Nanobody design against a bacterial BFN domain-containing protein

The starting design was a nanobody modelled with all three CDR loops against a bacterial BFN domain-containing protein.

Target sequence: MNKIELQVMAISRSVTQSANYAVVLGELSGPRRLPVIIGSTEAQAIAIAIEGMQGQRPLTHDLFKNTLETLRTELREVIISDLREGIFFARLVLDRDGEIIEVDSRTSDALALATRFECPIYTYENILESAGIVLEGDEEADEDDNMEMADRQPEKQKDTLSSFNVGELNHMLEEVLSQENYERAAEIRDELNRRKSN

Starting nanobody: QVQLQESGGGLVQAGGSLRLSCAASGSGFEDLSLGWYRQAPGKQRELVAHSTMFGYAEYADSVKGRFTISRDNAKNTVYLQMNSLKPEDTAVYYCNARNSVHRGNPKEYWGQGTQVTVSS

In silico complex, binder last:
């Protein structure tokens, strides 16, 4: 049970799901990133909290925080605890007068609350291993980097990664990471991982 | 990297209007929060208006109701419409852009500023 603390590194528009956003979570003390696709309302709630903005009236997640505080309940931490069929699950870890209460939550709502309570955000090692991507430090990969490709096609078919070899996928991964396209990076990393496990 | 350039400043009579523009170059403009700050001589720089990447905006009390921030992502431009100007609005106005980073150092970009002078 190795909890790994994360922070919100970026919010950007999803390039693959047009009405959605990618929230990029990063290790506090490490190079891994966890991109999570969420809806626009929740992305706005997270951005408002991170930027410290105060409206005249509480928004939904402000009301949620106020309600918990009125009931003498604190949000101790949130945990991105599971990934099933592309969906992240989270738990709210509440503390009411010493009693620990865990509540199931969408990851987006957990993040919106965690940023308002300013509590830690965690995940587990297995989640980062399966869905995380590593930021490009100079990995010591002495591979054939003089690949002469007839064409370097634009990203047109997001569902055809199987048509590229490992060298092409690694090059594509490096390119999309340099463009901070973490959503596409996660797709490429998943394909690379699938090939390694078999 | 984002580069910001303000325009639209100048001299205006009290009660008049100006529209400031800030053109951004570089990539990723639509994912940035945008703001306008001002600095009068001998005073600290202060926030005038701020907008999230989603368009949720807040204003300093001294300009609420008179100033409006807006953005045009197609033109990579943020605007400040300033109405009912007062002599106390005289300042250098700066465009600001930043990403939303929790518990880290945001990437932040500033323009060079444009002078607004309101005469009585």

Positions are numbered sequentially along each chain, not by an antibody scheme. CDR1 lay against target S12 and R13. CDR2 covered target I11, Y21, the helix from A43 to E51, and the loop after it. CDR3 reached target V8, I50 and T115, with salt bridges to E5 and E180. All structures and effects described here were computed, with designs judged at their predicted interface, and none was measured.

Trial 1 changed Y to E at position 56 in CDR2, where the tyrosine rested on target I48 and M53. This was predicted to be deleterious. The glutamate kept only I48, the pose shifted, and binder E58 lost its contacts with target Q54. A charge was probably a poor exchange for a ring beside these nonpolar side chains.

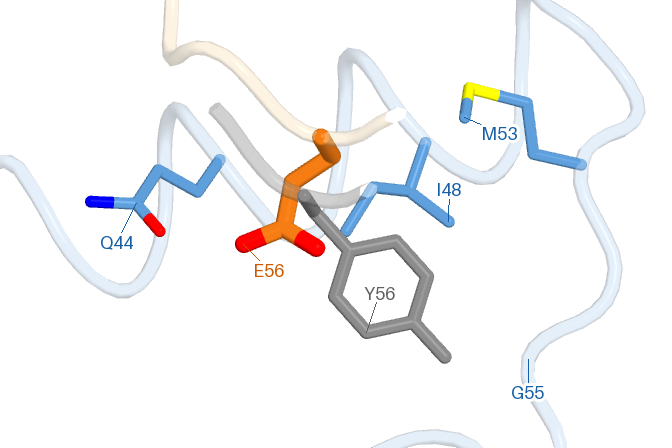
Y to E at position 56 with target Q44, I48, M53 and G55, showing the old side chain in gray, the new in orange and target residues in blue. These views use one predicted model apiece and draw its polar contacts as dashes; the text counts only contacts that most of the models share.

Trial 2 combined Y to N at position 56 with S to T at position 100 in CDR3. The tyrosine touched target I48 and M53, and the serine hydrogen-bonded to target E51. The pair was predicted to be beneficial and became the running best. N56 hydrogen-bonded to target Q44 while retaining I48, T100 met target I11 and I50, and binder T52 settled against target A47, I48 and E51. An amide partner for Q44 and an extra methyl near the isoleucines could each have helped, but neither was tested alone.

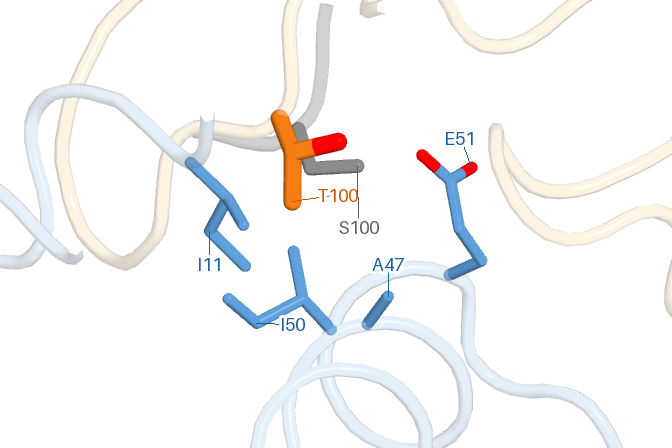
S to T at position 100, with target I11, A47, I50 and E51.

Trial 3 changed D to Y at position 31 in CDR1 and S to H at position 51 in CDR2. The aspartate touched target S12 and hydrogen-bonded to the R13 backbone, while the serine only grazed target M53. Together they were predicted to be strongly deleterious. Y31 lay against S12 and R13 without the hydrogen bond, and H51 made no lasting target contact. Either the lost bond or the added bulk may have been responsible.

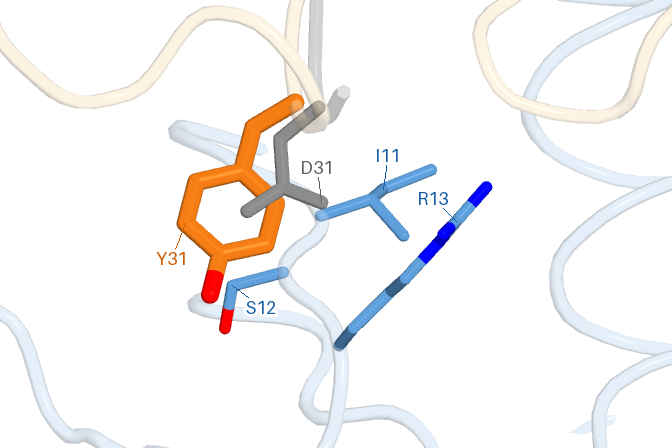
D to Y at position 31, with target I11, S12 and R13.

In trial 4, R to H at position 103 replaced a CDR3 arginine that formed a salt bridge with target E5. The predicted effect was neutral. The histidine touched target Q7 instead, and binder R98 lost a salt bridge it had been making with target E51. The E5 pairing therefore seemed dispensable.

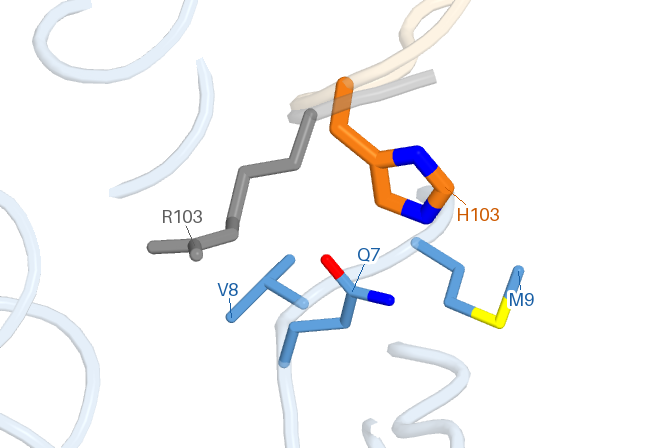
R to H at position 103, with target Q7, V8 and M9 and the old binder superimposed on the new pose.

Trial 5 changed S to N at position 27, a CDR1 residue with no consistent target contact. The mutation was predicted to be neutral. The asparagine also stayed clear of the target, which probably explains the lack of effect.

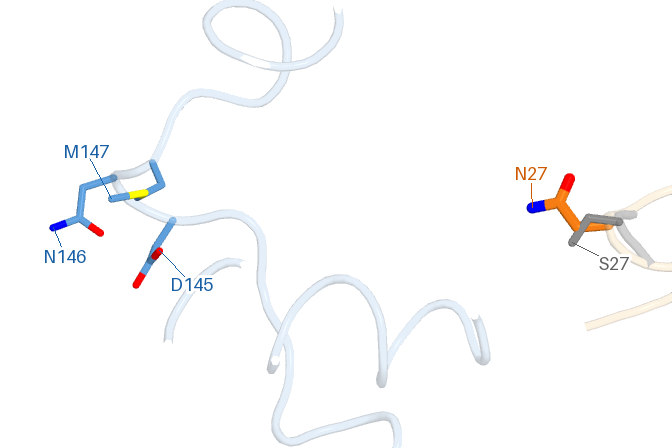
S to N at position 27, with target D145, N146 and M147.

Trial 6 changed S to K at position 51, where the serine brushed target M53. Lysine was predicted to be deleterious. It found no stable partner on the target, while binder H50 lost target M53 and binder T52 lost A47 and I48. The long, charged side chain may have disturbed the way CDR2 presented these neighbours.

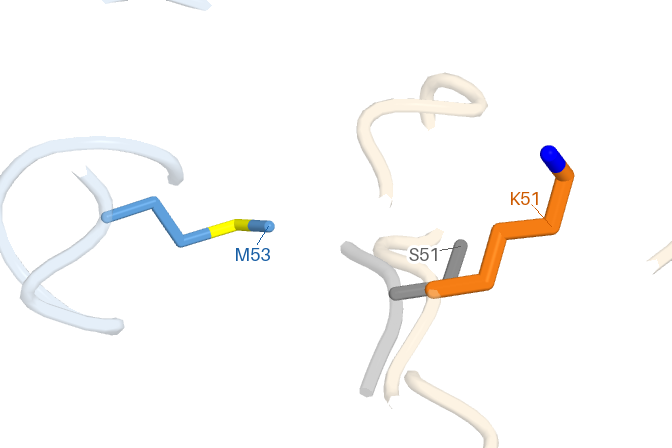
S to K at position 51, with target M53.

Trial 7 replaced the same serine, with its faint contact to target M53, by changing S to T at position 51. Here the prediction was neutral. Threonine touched M53 just as lightly, suggesting that a small hydroxyl side chain preserved the loop's shape.

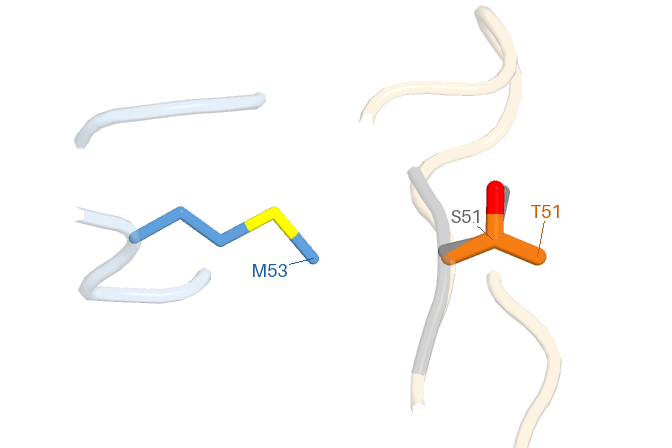
S to T at position 51, with target M53.

In trial 8, N to I at position 56 replaced the asparagine that hydrogen-bonded to target Q44 and leaned on I48. The change was predicted to be deleterious. Isoleucine retained I48 but lost Q44 entirely. Like the earlier glutamate, it showed that touching I48 was not sufficient, and it suggested that the amide's bond to Q44 was useful.

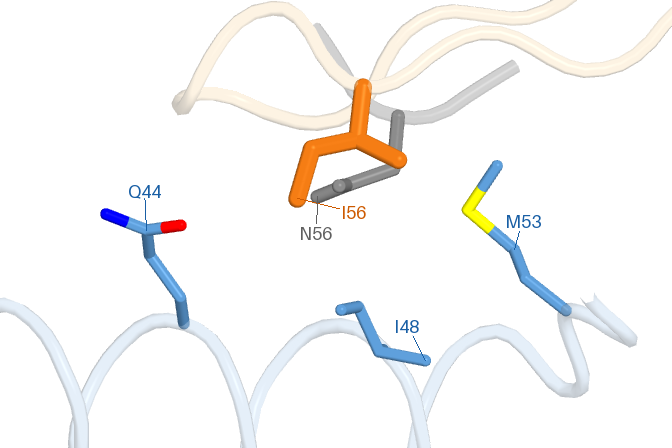
N to I at position 56, with target Q44, I48 and M53.

Trial 9 paired E to L at position 30 with E to L at position 58. Binder E30 formed a salt bridge with target R13, and E58 touched target M53 and hydrogen-bonded to the Q54 backbone. The combination was predicted to be neutral. The leucines stayed against R13 and M53, respectively, without the polar bonds. Nonpolar contact may have compensated, although opposing effects of the two mutations could not be excluded.

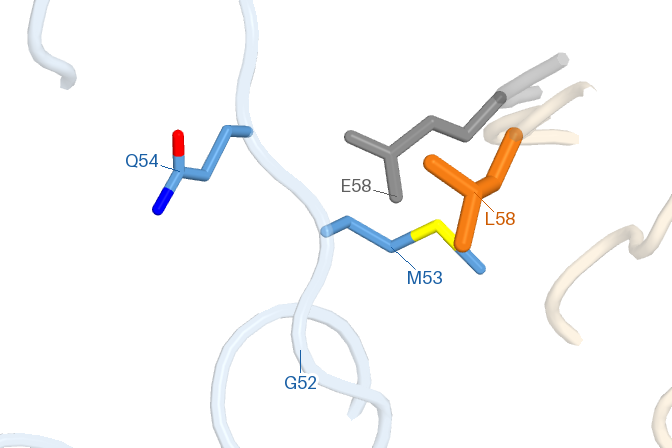
E to L at position 58, with target G52, M53 and Q54.

Trial 10 changed E to Y at position 58, again replacing the glutamate that met target M53 and the Q54 backbone. A deleterious effect was predicted. The ring touched both residues but made no hydrogen bond, and binder T52 lost target A47, I48 and M53. Since the leucine variant also lacked that bond, the ring's bulk was the likelier problem.

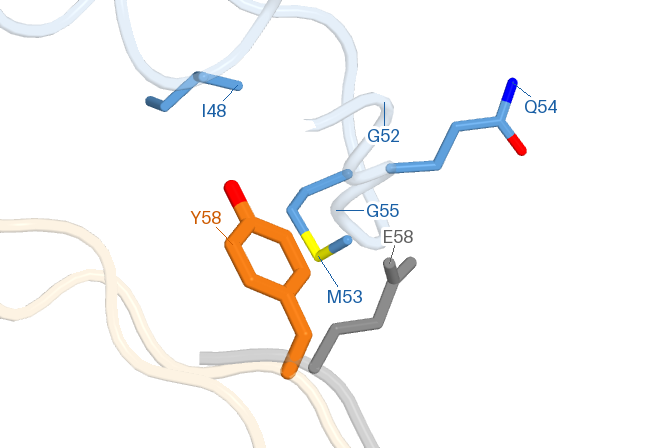
E to Y at position 58, with target I48, G52, M53, Q54 and G55.

Trial 11 combined S to N at position 27 with H to L at position 102. The serine had no regular target partner, whereas the histidine touched target V8, I50 and T115 and shared a backbone hydrogen bond with V8. This variant was predicted to be deleterious. L102 kept V8 and I50 but lost T115, and binder G104 lost its backbone bond to target Q7. Because the mutation at 27 was neutral alone, leucine was the probable cause, perhaps fitting this site less well than the flat, polar ring.

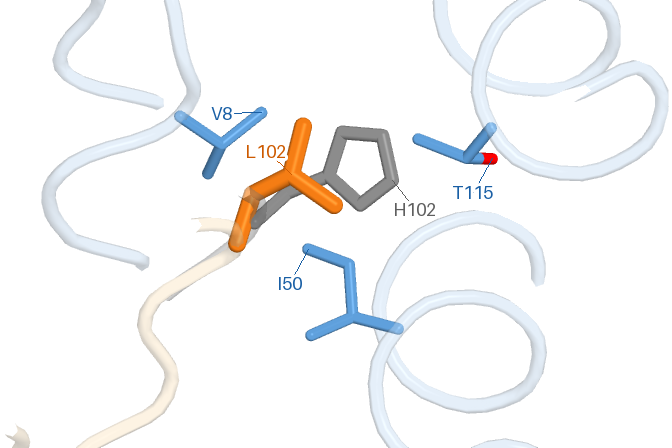
H to L at position 102, with target V8, I50 and T115.

Trial 12 changed M to D at position 53 of the binder, where the methionine nestled against target I11 and Y21. Aspartate was predicted to be strongly deleterious. No reliable bound arrangement emerged, so its contacts could not be read. Putting a short, charged group against this hydrophobic patch was probably costly.

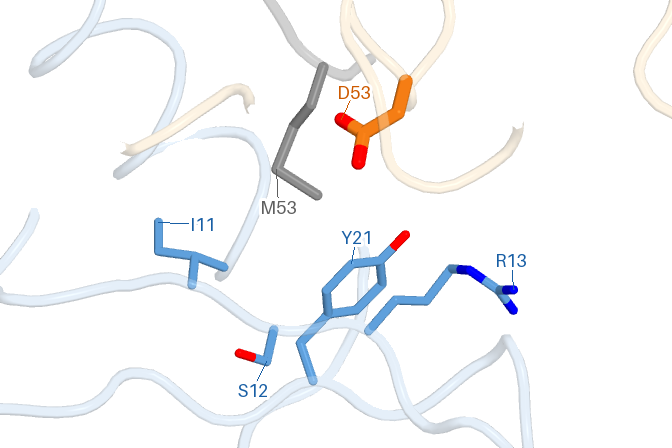
M to D at binder position 53, with target I11, S12, R13 and Y21.

Trial 13 made two mutations, F to Y at position 54 and G to S at position 104. The phenylalanine sat among target Y21, A43, Q44 and A47, and the glycine's backbone hydrogen-bonded to target Q7. The predicted effect was strongly deleterious, and the nanobody could not be placed with confidence. The added hydroxyl may have crowded the ring's site, or serine may have strained CDR3; the trial could not separate these.

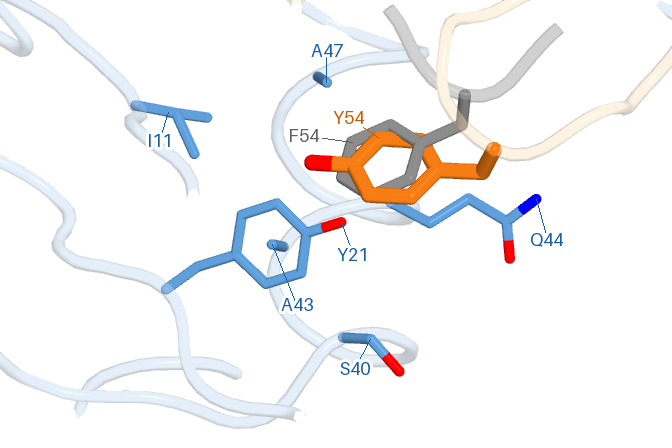
F to Y at position 54, with target I11, Y21, S40, A43, Q44 and A47.

Trial 14 changed E to W at position 30 and F to S at position 54. The glutamate paired with target R13, and the phenylalanine lay between target Y21 and the helix. These too were predicted to be strongly deleterious, leaving the binding geometry uncertain. Serine would have removed much of the hydrophobic contact, though the bulky tryptophan could also have contributed.

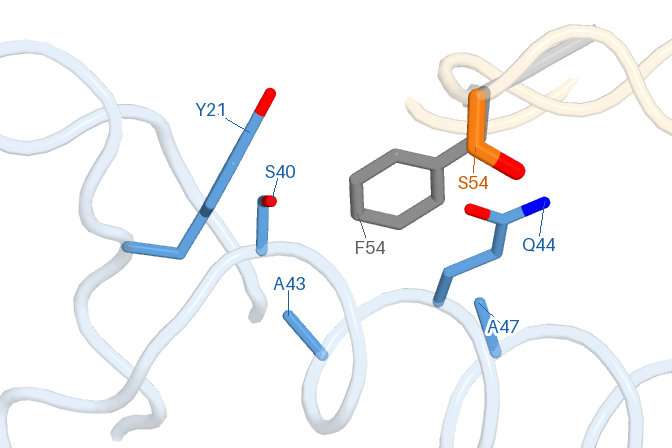
F to S at position 54, with target Y21, S40, A43, Q44 and A47 and the variant superimposed on the earlier design's pose.

Trial 15 changed D to N at position 31, where the aspartate touched target S12 and bonded to the R13 backbone. The mutation was predicted to be beneficial and was carried into the running best. Asparagine kept both contacts and added a hydrogen bond to S12, while binder N99 bonded to the target M9 backbone and V101 touched M9. An amide is similar in size to the carboxylate but can donate hydrogen bonds as well as accept them, which probably suited this strand.

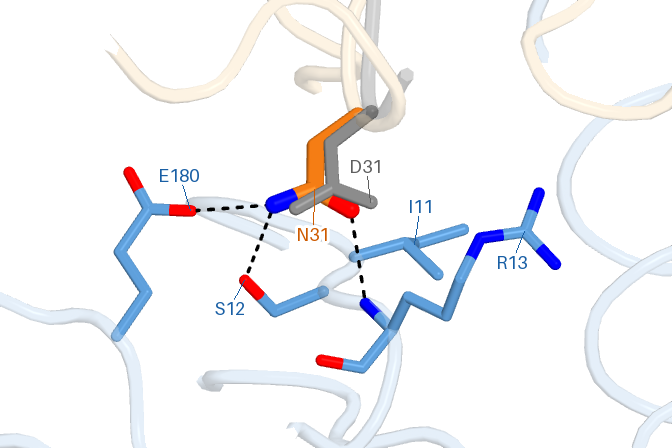
D to N at position 31, with target I11, S12, R13 and E180.

Trial 16 combined N to F at position 31 with S to W at position 51. The asparagine hydrogen-bonded to target S12 and the R13 backbone, and the serine skimmed target M53. The pair was predicted to be strongly deleterious and yielded no trustworthy placement. As in trial 3, rings replaced small polar side chains at both positions, so crowding or lost hydrogen bonds were plausible causes, with neither mutation singled out.

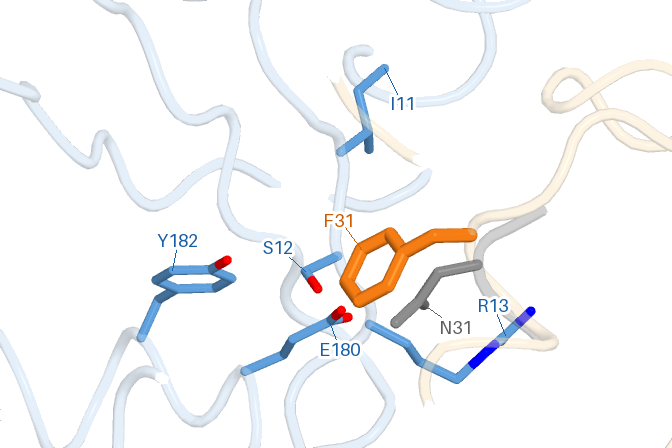
N to F at position 31, with target I11, S12, R13, E180 and Y182 and the variant superimposed on the earlier design's pose.

The best design overall came from trial 15. It carried D to N at position 31, Y to N at position 56 and S to T at position 100, and its confidently modelled interface was predicted to improve on the start.

Final nanobody: QVQLQESGGGLVQAGGSLRLSCAASGSGFENLSLGWYRQAPGKQRELVAHSTMFGNAEYADSVKGRFTISRDNAKNTVYLQMNSLKPEDTAVYYCNARNTVHRGNPKEYWGQGTQVTVSS

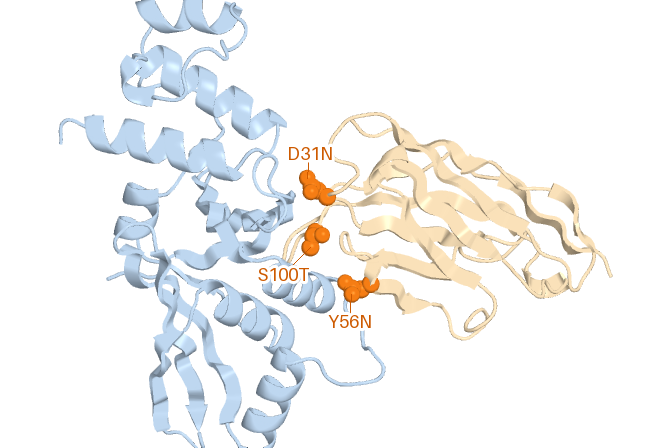
The final complex, with the target in pale blue, the binder in pale orange and side chains that differ from the start as orange spheres.

The predictions favored a hydrophobic centre bordered by compact hydrogen-bonding side chains. In the centre, binder M53 covered target I11 and Y21, F54 lay between Y21 and the helix, and T100 met I11 and I50. The evidence was most direct for M53, since F54 and T100 were changed only in pairs. Around it, the predictions favored asparagine at 31 for target S12 and R13, asparagine at 56 for Q44, histidine at 102 for V8, I50 and T115, and serine or threonine at 51. Positions 27 and 103 tolerated the replacements tried, as did 30 and 58 with leucine at both.

The predictions disfavored aspartate at binder position 53, glutamate or isoleucine at 56, lysine at 51, tyrosine at 58 and probably leucine at 102. They also argued against placing rings at 31 and 51 together, and for caution in altering F54 or G104.